# Reading the interface between a minibinder and a Lachnospiraceae chaperone

The starting design is a 78-residue minibinder that lays its first strand alongside a strand of its target, a molecular chaperone from Lachnospiraceae (possibly a single domain of it). Its three helices and second strand touch the surrounding surface.

Target sequence: MTRLTKYEKETIILTNEEDDFWNVFTYNKGLQRRFMSFAEQYPENCRFKSQNNEGGMTFEIDKGRLSVRLTAPYTADRKKAASNNAKSHGLNSQRNKIKVEDQTYYE

Starting design: DLKEKYRRKVGEMIVIYGDDNSYYILTLEDIEDNYEEYRPFIERLLERAEKRNKDEVISERFKLFLEYFEYLKAEREQ

Here is the predicted structure of the unmutated complex.
Amino acid sequence: MTRLTKYEKETIILTNEEDDFWNVFTYNKGLQRRFMSFAEQYPENCRFKSQNNEGGMTFEIDKGRLSVRLTAPYTADRKKAASNNAKSHGLNSQRNKIKVEDQTYYE
Amino acid sequence: DLKEKYRRKVGEMIVIYGDDNSYYILTLEDIEDNYEEYRPFIERLLERAEKRNKDEVISERFKLFLEYFEYLKAEREQ
Repeated sequence: MTRLTKYEKETIILTNEEDDFWNVFTYNKGLQRRFMSFAEQYPENCRFKSQNNEGGMTFEIDKGRLSVRLTAPYTADRKKAASNNAKSHGLNSQRNKIKVEDQTYYE
Repeated sequence: DLKEKYRRKVGEMIVIYGDDNSYYILTLEDIEDNYEEYRPFIERLLERAEKRNKDEVISERFKLFLEYFEYLKAEREQ
């Protein structure tokens, strides 16, 4: 396999109660660059773990250093929220954008 | 107890696809209520992880999901 399709270029974020960190796997070049930079600057809070045969990278990042925000579609969810108190997102919910952002110690 | 140990380790997962940022969020509640529905999805993720020679941590987390699914199935059948 020499080329990845769009659906083979996933980002996976894993968290649990037991660990003090999140695991992040990503093929996204922008995210890879951001996580590598963060790990270089704050090696005790973010660590590069591995890179697979296809260029996907795995990181650990300490809890509190990464936040994930779900952004509702402006037109559709806004109207629904106004009329009946919008429901939380489920699997297969429509294209909501998620931004994976690093946070500094002082945030 | 064994169920609580699974809950603490299995946790939750977000999968984000491609450039269009479509996504899945798997919470513990979703998993516990619908584990048979999610089993093929987790099995596919594990197969891809092992094929791609990913970090063992990622693969082991998917294996823990499947172990918890078997625990839940056995609990329901009692």

Binder E12, I14 and I16 form backbone hydrogen bonds with target T15, I13 and T11, respectively. All structures and binding changes here are computed predictions, not measurements. Each variant is made from the running best, initially the starting design, and every replacement is in the binder.

## The strands and their flanking helices

Y24, on the second strand, rests against target L91. Is the variant with Y to N at position 24 predicted to be worse at binding than the running best?

Prediction: No, it is better, and it becomes the running best. N24 has no lasting target contact. Binder D19 now meets target K6 and Y7, while Y17 loses its packing against target Y7 and E10, and D20 its salt bridge to target K6. The benefit may come indirectly from this rearrangement.

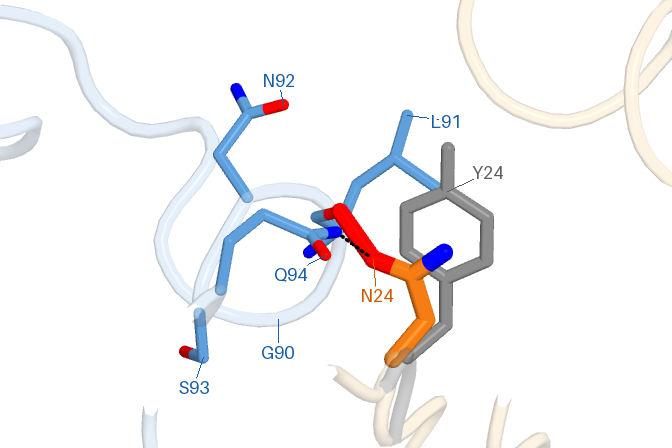
Y to N at position 24, with the old side chain gray, the new one orange, and target residues, including L91, N92 and S93, blue. Throughout, dashed lines are the polar contacts of just the one model drawn; some don't hold up in repeat predictions, and the text doesn't count them.

E12 pairs its backbone with target T15. What is the computed verdict on E to K at position 12: a help, a hindrance, or neither for binding?

Prediction: A large hindrance. The binder cannot be placed reliably on the target. Charge reversal may be unfavorable in this sequence, but a backbone contact, which lysine could also make, does not explain the loss.

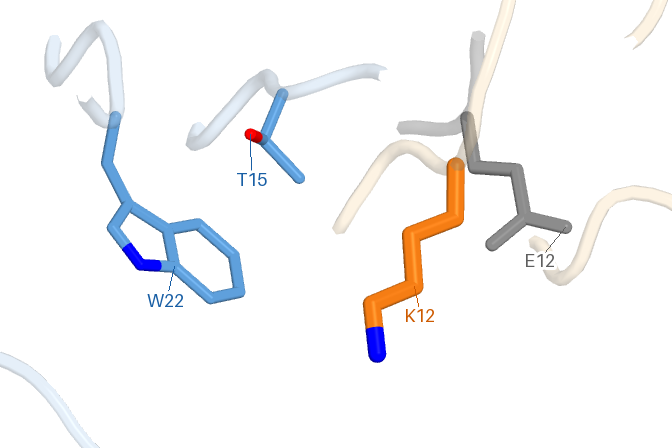
E to K at position 12, with target T15 and W22.

On the first helix, E4 lies near the like-charged target E17. On the second, E37 has no stable target contact, while R48 touches target E8 and forms a salt bridge with target E10. Is a variant with E to K at position 4, E to A at position 37 and R to D at position 48 expected to bind more tightly than the running best?

Prediction: No, about as tightly, and it is not kept. K4 and A37 make no lasting contact, D48 sits near target E10, and binder D19 leaves target K6. Removing one repulsion while creating another may roughly cancel out.

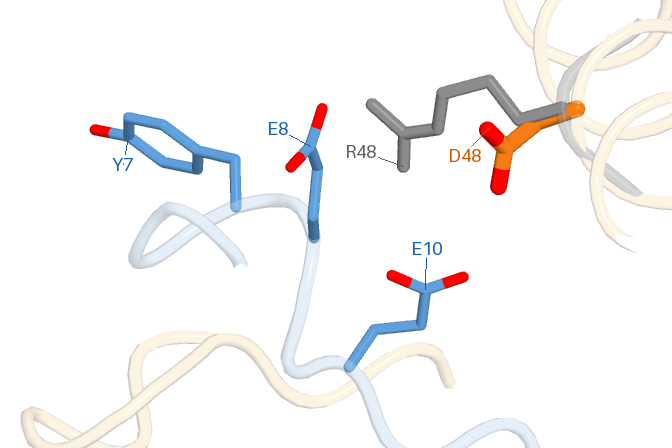
R to D at position 48, with target Y7, E8 and E10.

Y23 on the second strand touches target L70, and D30 on the second helix has no steady partner. Loop residue K54 forms a salt bridge with target E10 and leans on target F25. Is a variant with Y to V at position 23, D to Q at position 30 and K to F at position 54 modelled as worse at binding?

Prediction: No, it is about equivalent, and the running best stays. The binder shifts, V23 and Q30 graze target L91 and H89, respectively, and F54 lies against target F25 and Y27. The added aromatic packing may offset the lost tyrosine contact.

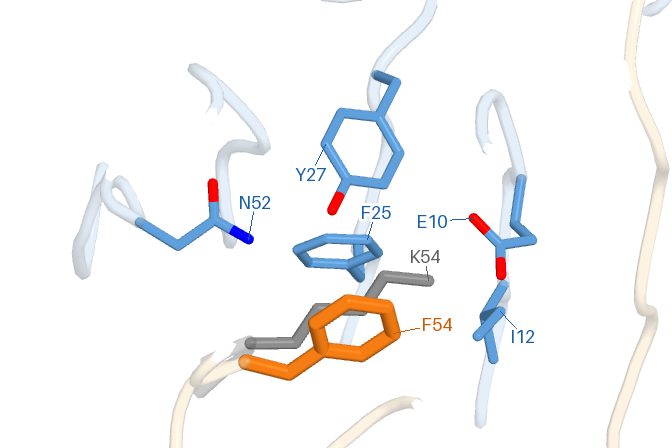
K to F at position 54, with target E10, F25 and Y27.

## Around the ends of the paired strand

V10 on the first helix brushes target T15 and N16, binder loop residue D19 rests on target K6 and Y7, and D30 has no steady partner. Are V to H at position 10, D to I at position 19 and D to Q at position 30 together a predicted help, a hindrance, or neither?

Prediction: A large hindrance. No dependable bound arrangement emerges. Q30 is tolerated in the previous variant, which points toward the other two replacements without separating them.

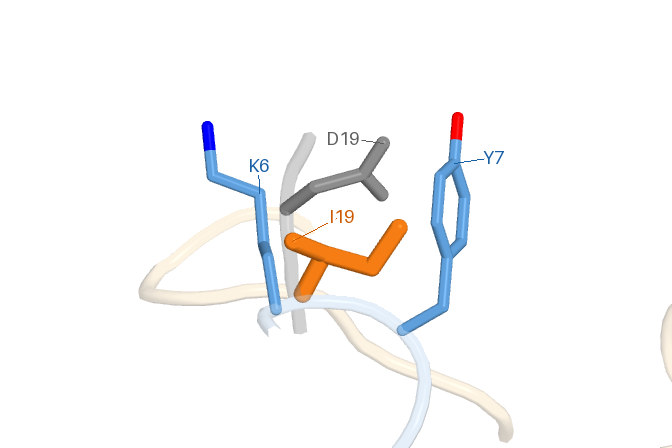
D to I at position 19, with target K6 and Y7.

From the third helix, R61 touches target L14 and N16, hydrogen bonds to the backbone of target T15, and forms a salt bridge with target D19. Does R to D at position 61 give tighter predicted binding?

Prediction: No, it is far weaker. The binder's placement becomes uncertain. Aspartate probably fails because it is short, cannot donate that hydrogen bond, and brings negative charge toward target D19.

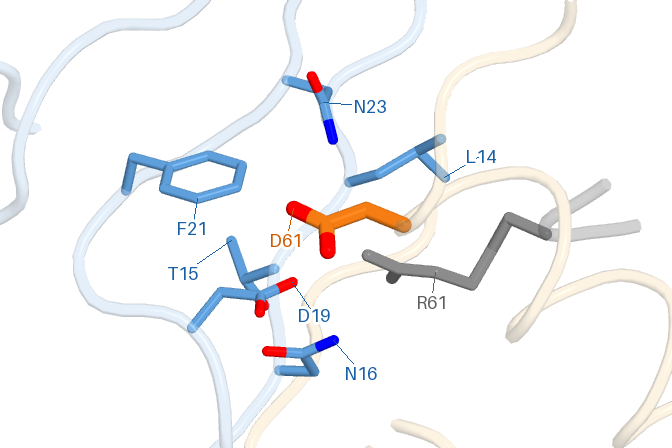
R to D at position 61, laid onto the earlier design's pose, with target L14, T15, N16 and D19.

Binder K9, on the first helix, has a backbone hydrogen bond to target N16 and touches target E18. E12 pairs with target T15, and Y38 on the second helix has no stable contact. Is a variant with K to M at position 9, E to R at position 12 and Y to R at position 38 expected to bind worse?

Prediction: Yes, far worse. With no trustworthy bound structure and three simultaneous replacements, the cause remains open.

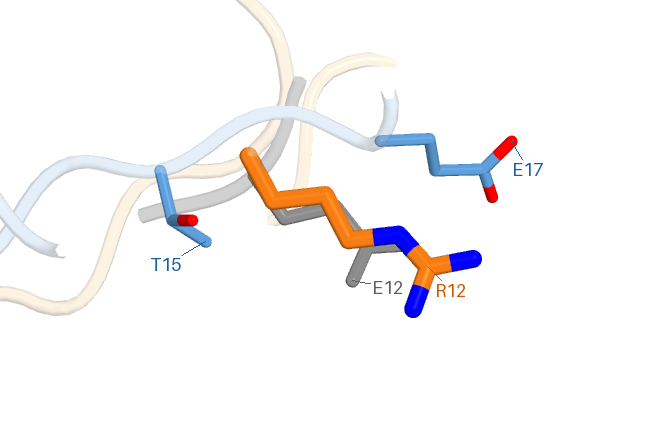
E to R at position 12, with target T15 and E17.

Y17, ending the first strand, only skims target Y7 and K9. What is the computed verdict on Y to N at position 17: help, hindrance, or neither?

Prediction: A large hindrance. N17 still skims target Y7, and binder V57 loses contact with target N23. These small changes do not explain so large a drop.

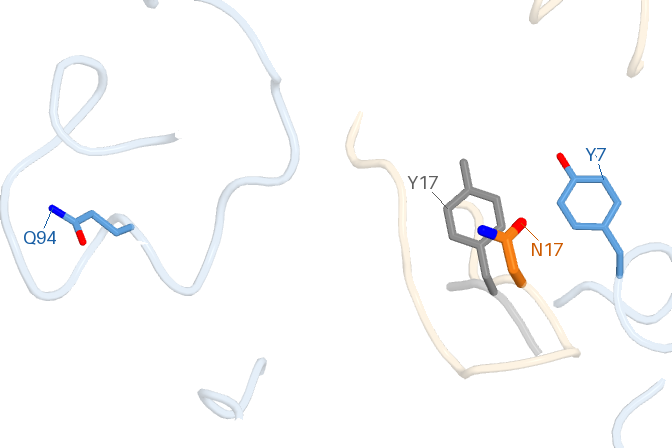
Y to N at position 17, with target Y7 and Q94.

Loop residue G11 lightly touches target T15 and N16, E12 pairs with target T15, and binder D19 meets target K6 and Y7. Is a variant with G to Q at position 11, E to Y at position 12 and D to Y at position 19 predicted to bind more tightly?

Prediction: No, far less tightly. It has no reliable placement. Added bulk at both ends of the strand may disturb pairing, though no single replacement can be blamed.

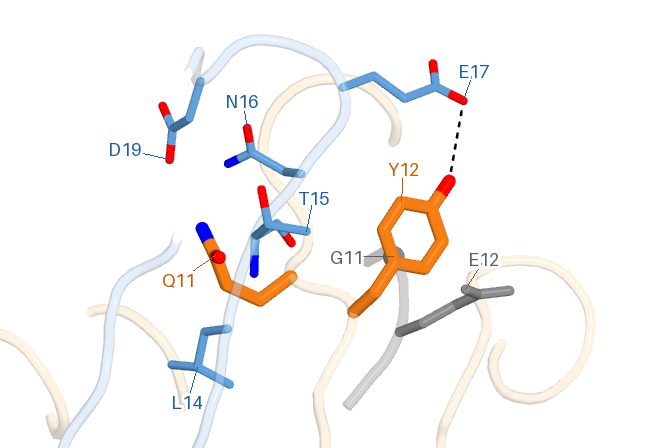
G to Q at position 11 and E to Y at position 12, with target T15, N16 and E17.

Binder D19 sits against target K6 and Y7. Is the variant with only D to E at position 19 modelled as worse at binding?

Prediction: Yes, it is worse. E19 keeps the same charge and partners, so the contacts offer no clear reason.

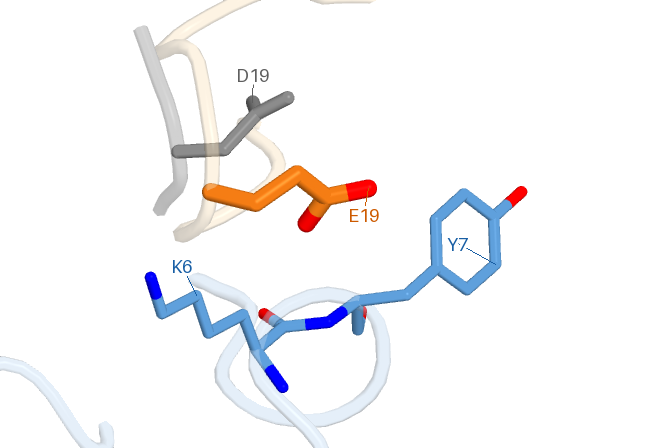
D to E at position 19, with target K6 and Y7.

In the same loop, G18 shares a backbone hydrogen bond with target K9. Is G to D at position 18 expected to help binding, hinder it, or do neither?

Prediction: It hinders. D18 keeps that bond and adds one to target N28, but the binder shifts, separating its D19 from target Y7 and its V57 from target N23. Glycine's small size may let the loop sit without displacing other contacts.

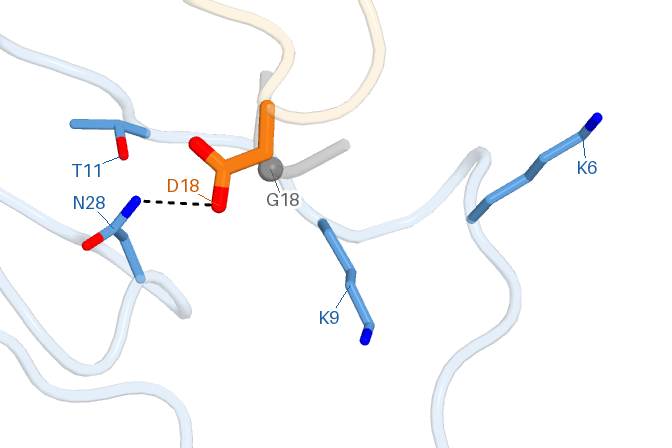
G to D at position 18, with target K6, K9, T11 and N28.

## The target's sheet face and the region around its Y7

Binder K9 contacts target N16 and E18, E47 on the second helix has no lasting contact, and K54 meets target E10 and F25. Is a variant with K to R at position 9, E to A at position 47 and K to Y at position 54 predicted to bind more tightly?

Prediction: Yes, more tightly, and all three replacements join N24 in the running best. R9 keeps lysine's contacts, and A47 gains none. Y54 hydrogen bonds to target E10 and packs against it and target F25 and Y27. Tyrosine plausibly suits this mixed acidic and aromatic patch, but its contribution is not isolated.

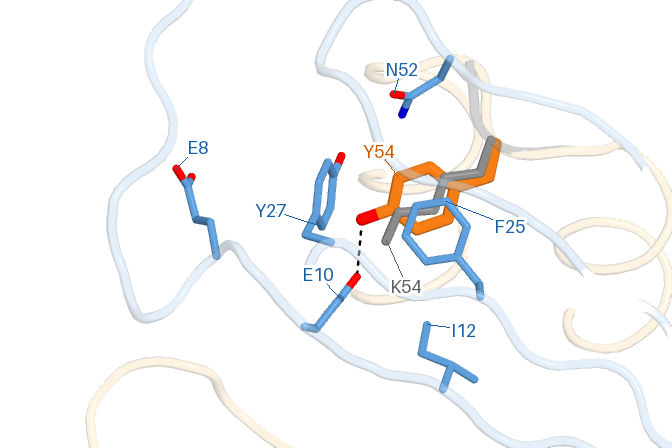
K to Y at position 54, with target E10, F25 and Y27.

D30 has no steady partner, loop residue D55 hydrogen bonds to target S50 and touches target T58, and R61 engages target L14, T15, N16 and D19. Is a variant with D to E at position 30, D to N at position 55 and R to V at position 61 expected to bind worse?

Prediction: Yes, far worse. E30 stays unengaged, N55 moves its hydrogen bond to target N23, and V61 retains only target L14. Backbone bonds from R8 to target E18 and from G18 to target K9 also disappear. Losing arginine's polar contacts is a likely cause, consistent with the aspartate variant at position 61.

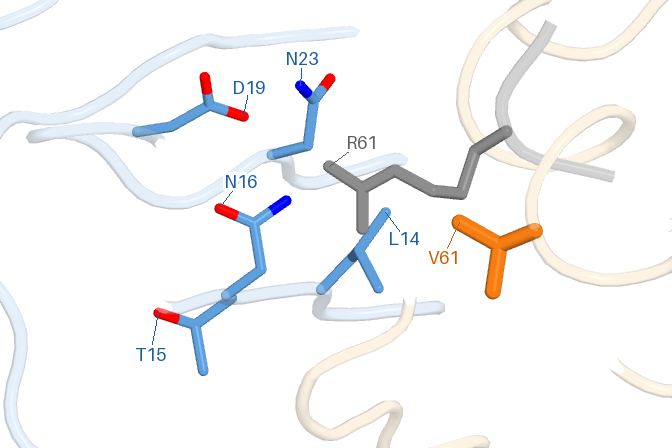
R to V at position 61, with target L14, T15, N16 and D19.

E12 pairs with target T15, Y17 now packs against target Y7, and binder D19 touches target K6 and Y7, with a backbone bond to the former. What is the computed verdict on combining E to K at position 12, Y to N at position 17 and D to E at position 19: help, hindrance, or neither?

Prediction: Neither, really, and the running best stays. K12 keeps the pairing, and N17 and E19 keep the packing. The backbone bond at position 19 goes, while G18 gains one to target Y7. Each replacement alone harms the earlier running best, so the present one may be more tolerant, or the three may compensate for one another.

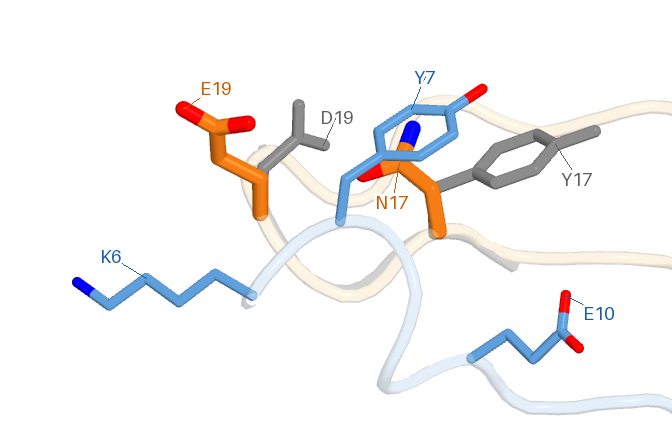
Y to N at position 17 and D to E at position 19, with target K6, Y7 and E10.

I58, on the third helix, nestles against target L14, F25 and T58. Does I to V at position 58 give tighter predicted binding?

Prediction: No, it is weaker. V58 only grazes target I12, L14 and F25. The binder shifts, and its G18 and D19 lose contacts with target K9, K6 and Y7. Valine, one carbon smaller, probably underfills this hydrophobic patch.

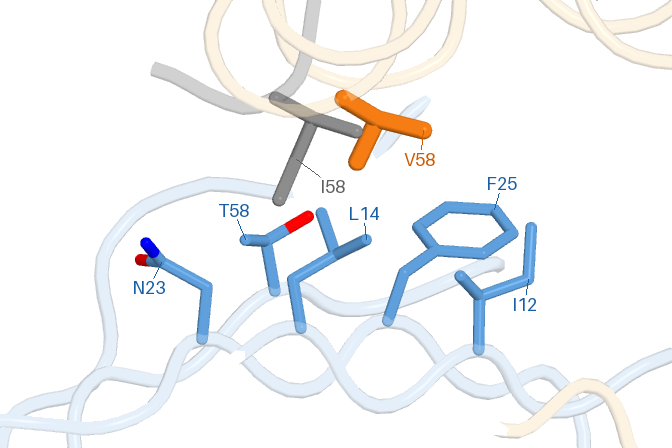
I to V at position 58, with target I12, L14, F25 and T58.

Y17 rests against target Y7. Is the variant with only Y to N at position 17 predicted to bind worse than the present running best?

Prediction: No, it is about equivalent, and it is not kept. N17 both touches and hydrogen bonds to target Y7, and G18 trades its backbone bond with target K9 for one with target Y7. The contrast with the earlier result suggests that R9, A47 and Y54, as a group, reduce the dependence on Y17.

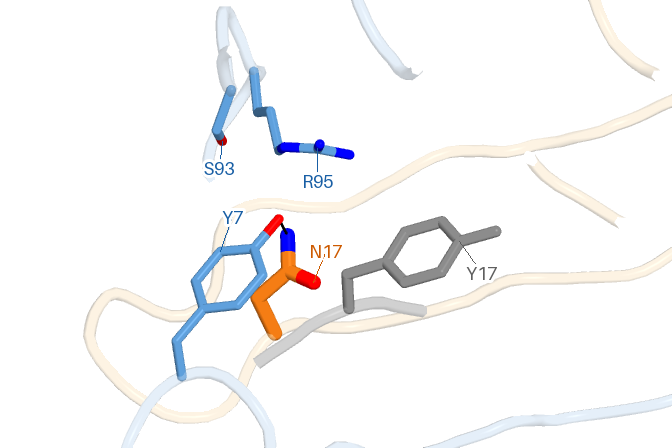
Y to N at position 17, with target Y7, S93 and R95.

## The whole interface

The overall best carries K to R at position 9, Y to N at position 24, E to A at position 47 and K to Y at position 54. It is predicted to bind far better than the start, with a confidently modelled interface.

Final design: DLKEKYRRRVGEMIVIYGDDNSYNILTLEDIEDNYEEYRPFIERLLARAEKRNYDEVISERFKLFLEYFEYLKAEREQ

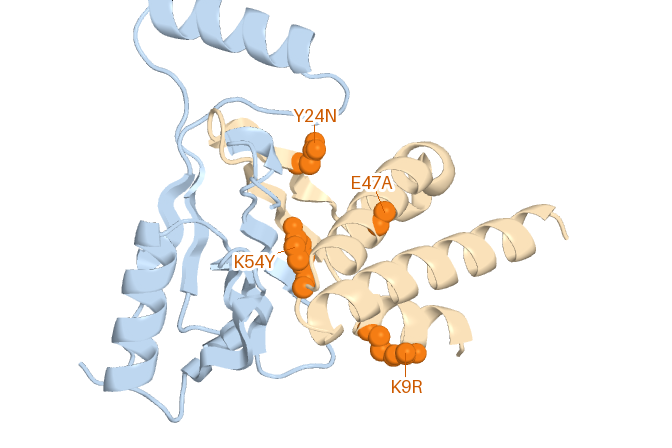
The final complex, with the target pale blue, the binder pale orange, and side chains that differ from the start as orange spheres.

The predictions favor a binder strand that pairs with target T11, I13 and T15, with hydrophobic side chains at binder positions 13 to 16 covering target I12, L14, V68 and I98. Binder Y23 and I25 add packing against target L70. Positions 13 to 16 and 25 are never varied, so their case rests on modelled contacts.

Beside that strand, the predictions favor arginine at position 61 to reach target T15 and D19, and isoleucine over valine at position 58 against target L14 and F25. They prefer asparagine to tyrosine at position 24, apparently indirectly. Tyrosine at position 54 appears to suit target E10, F25 and Y27, although its benefit is seen only alongside R9 and A47.

They argue against giving up R61, shrinking I58, or putting aspartate in place of G18. Keeping binder E12, Y17 and D19 is the safer choice, since the predicted cost of replacing them ranges from negligible to large depending on the rest of the sequence.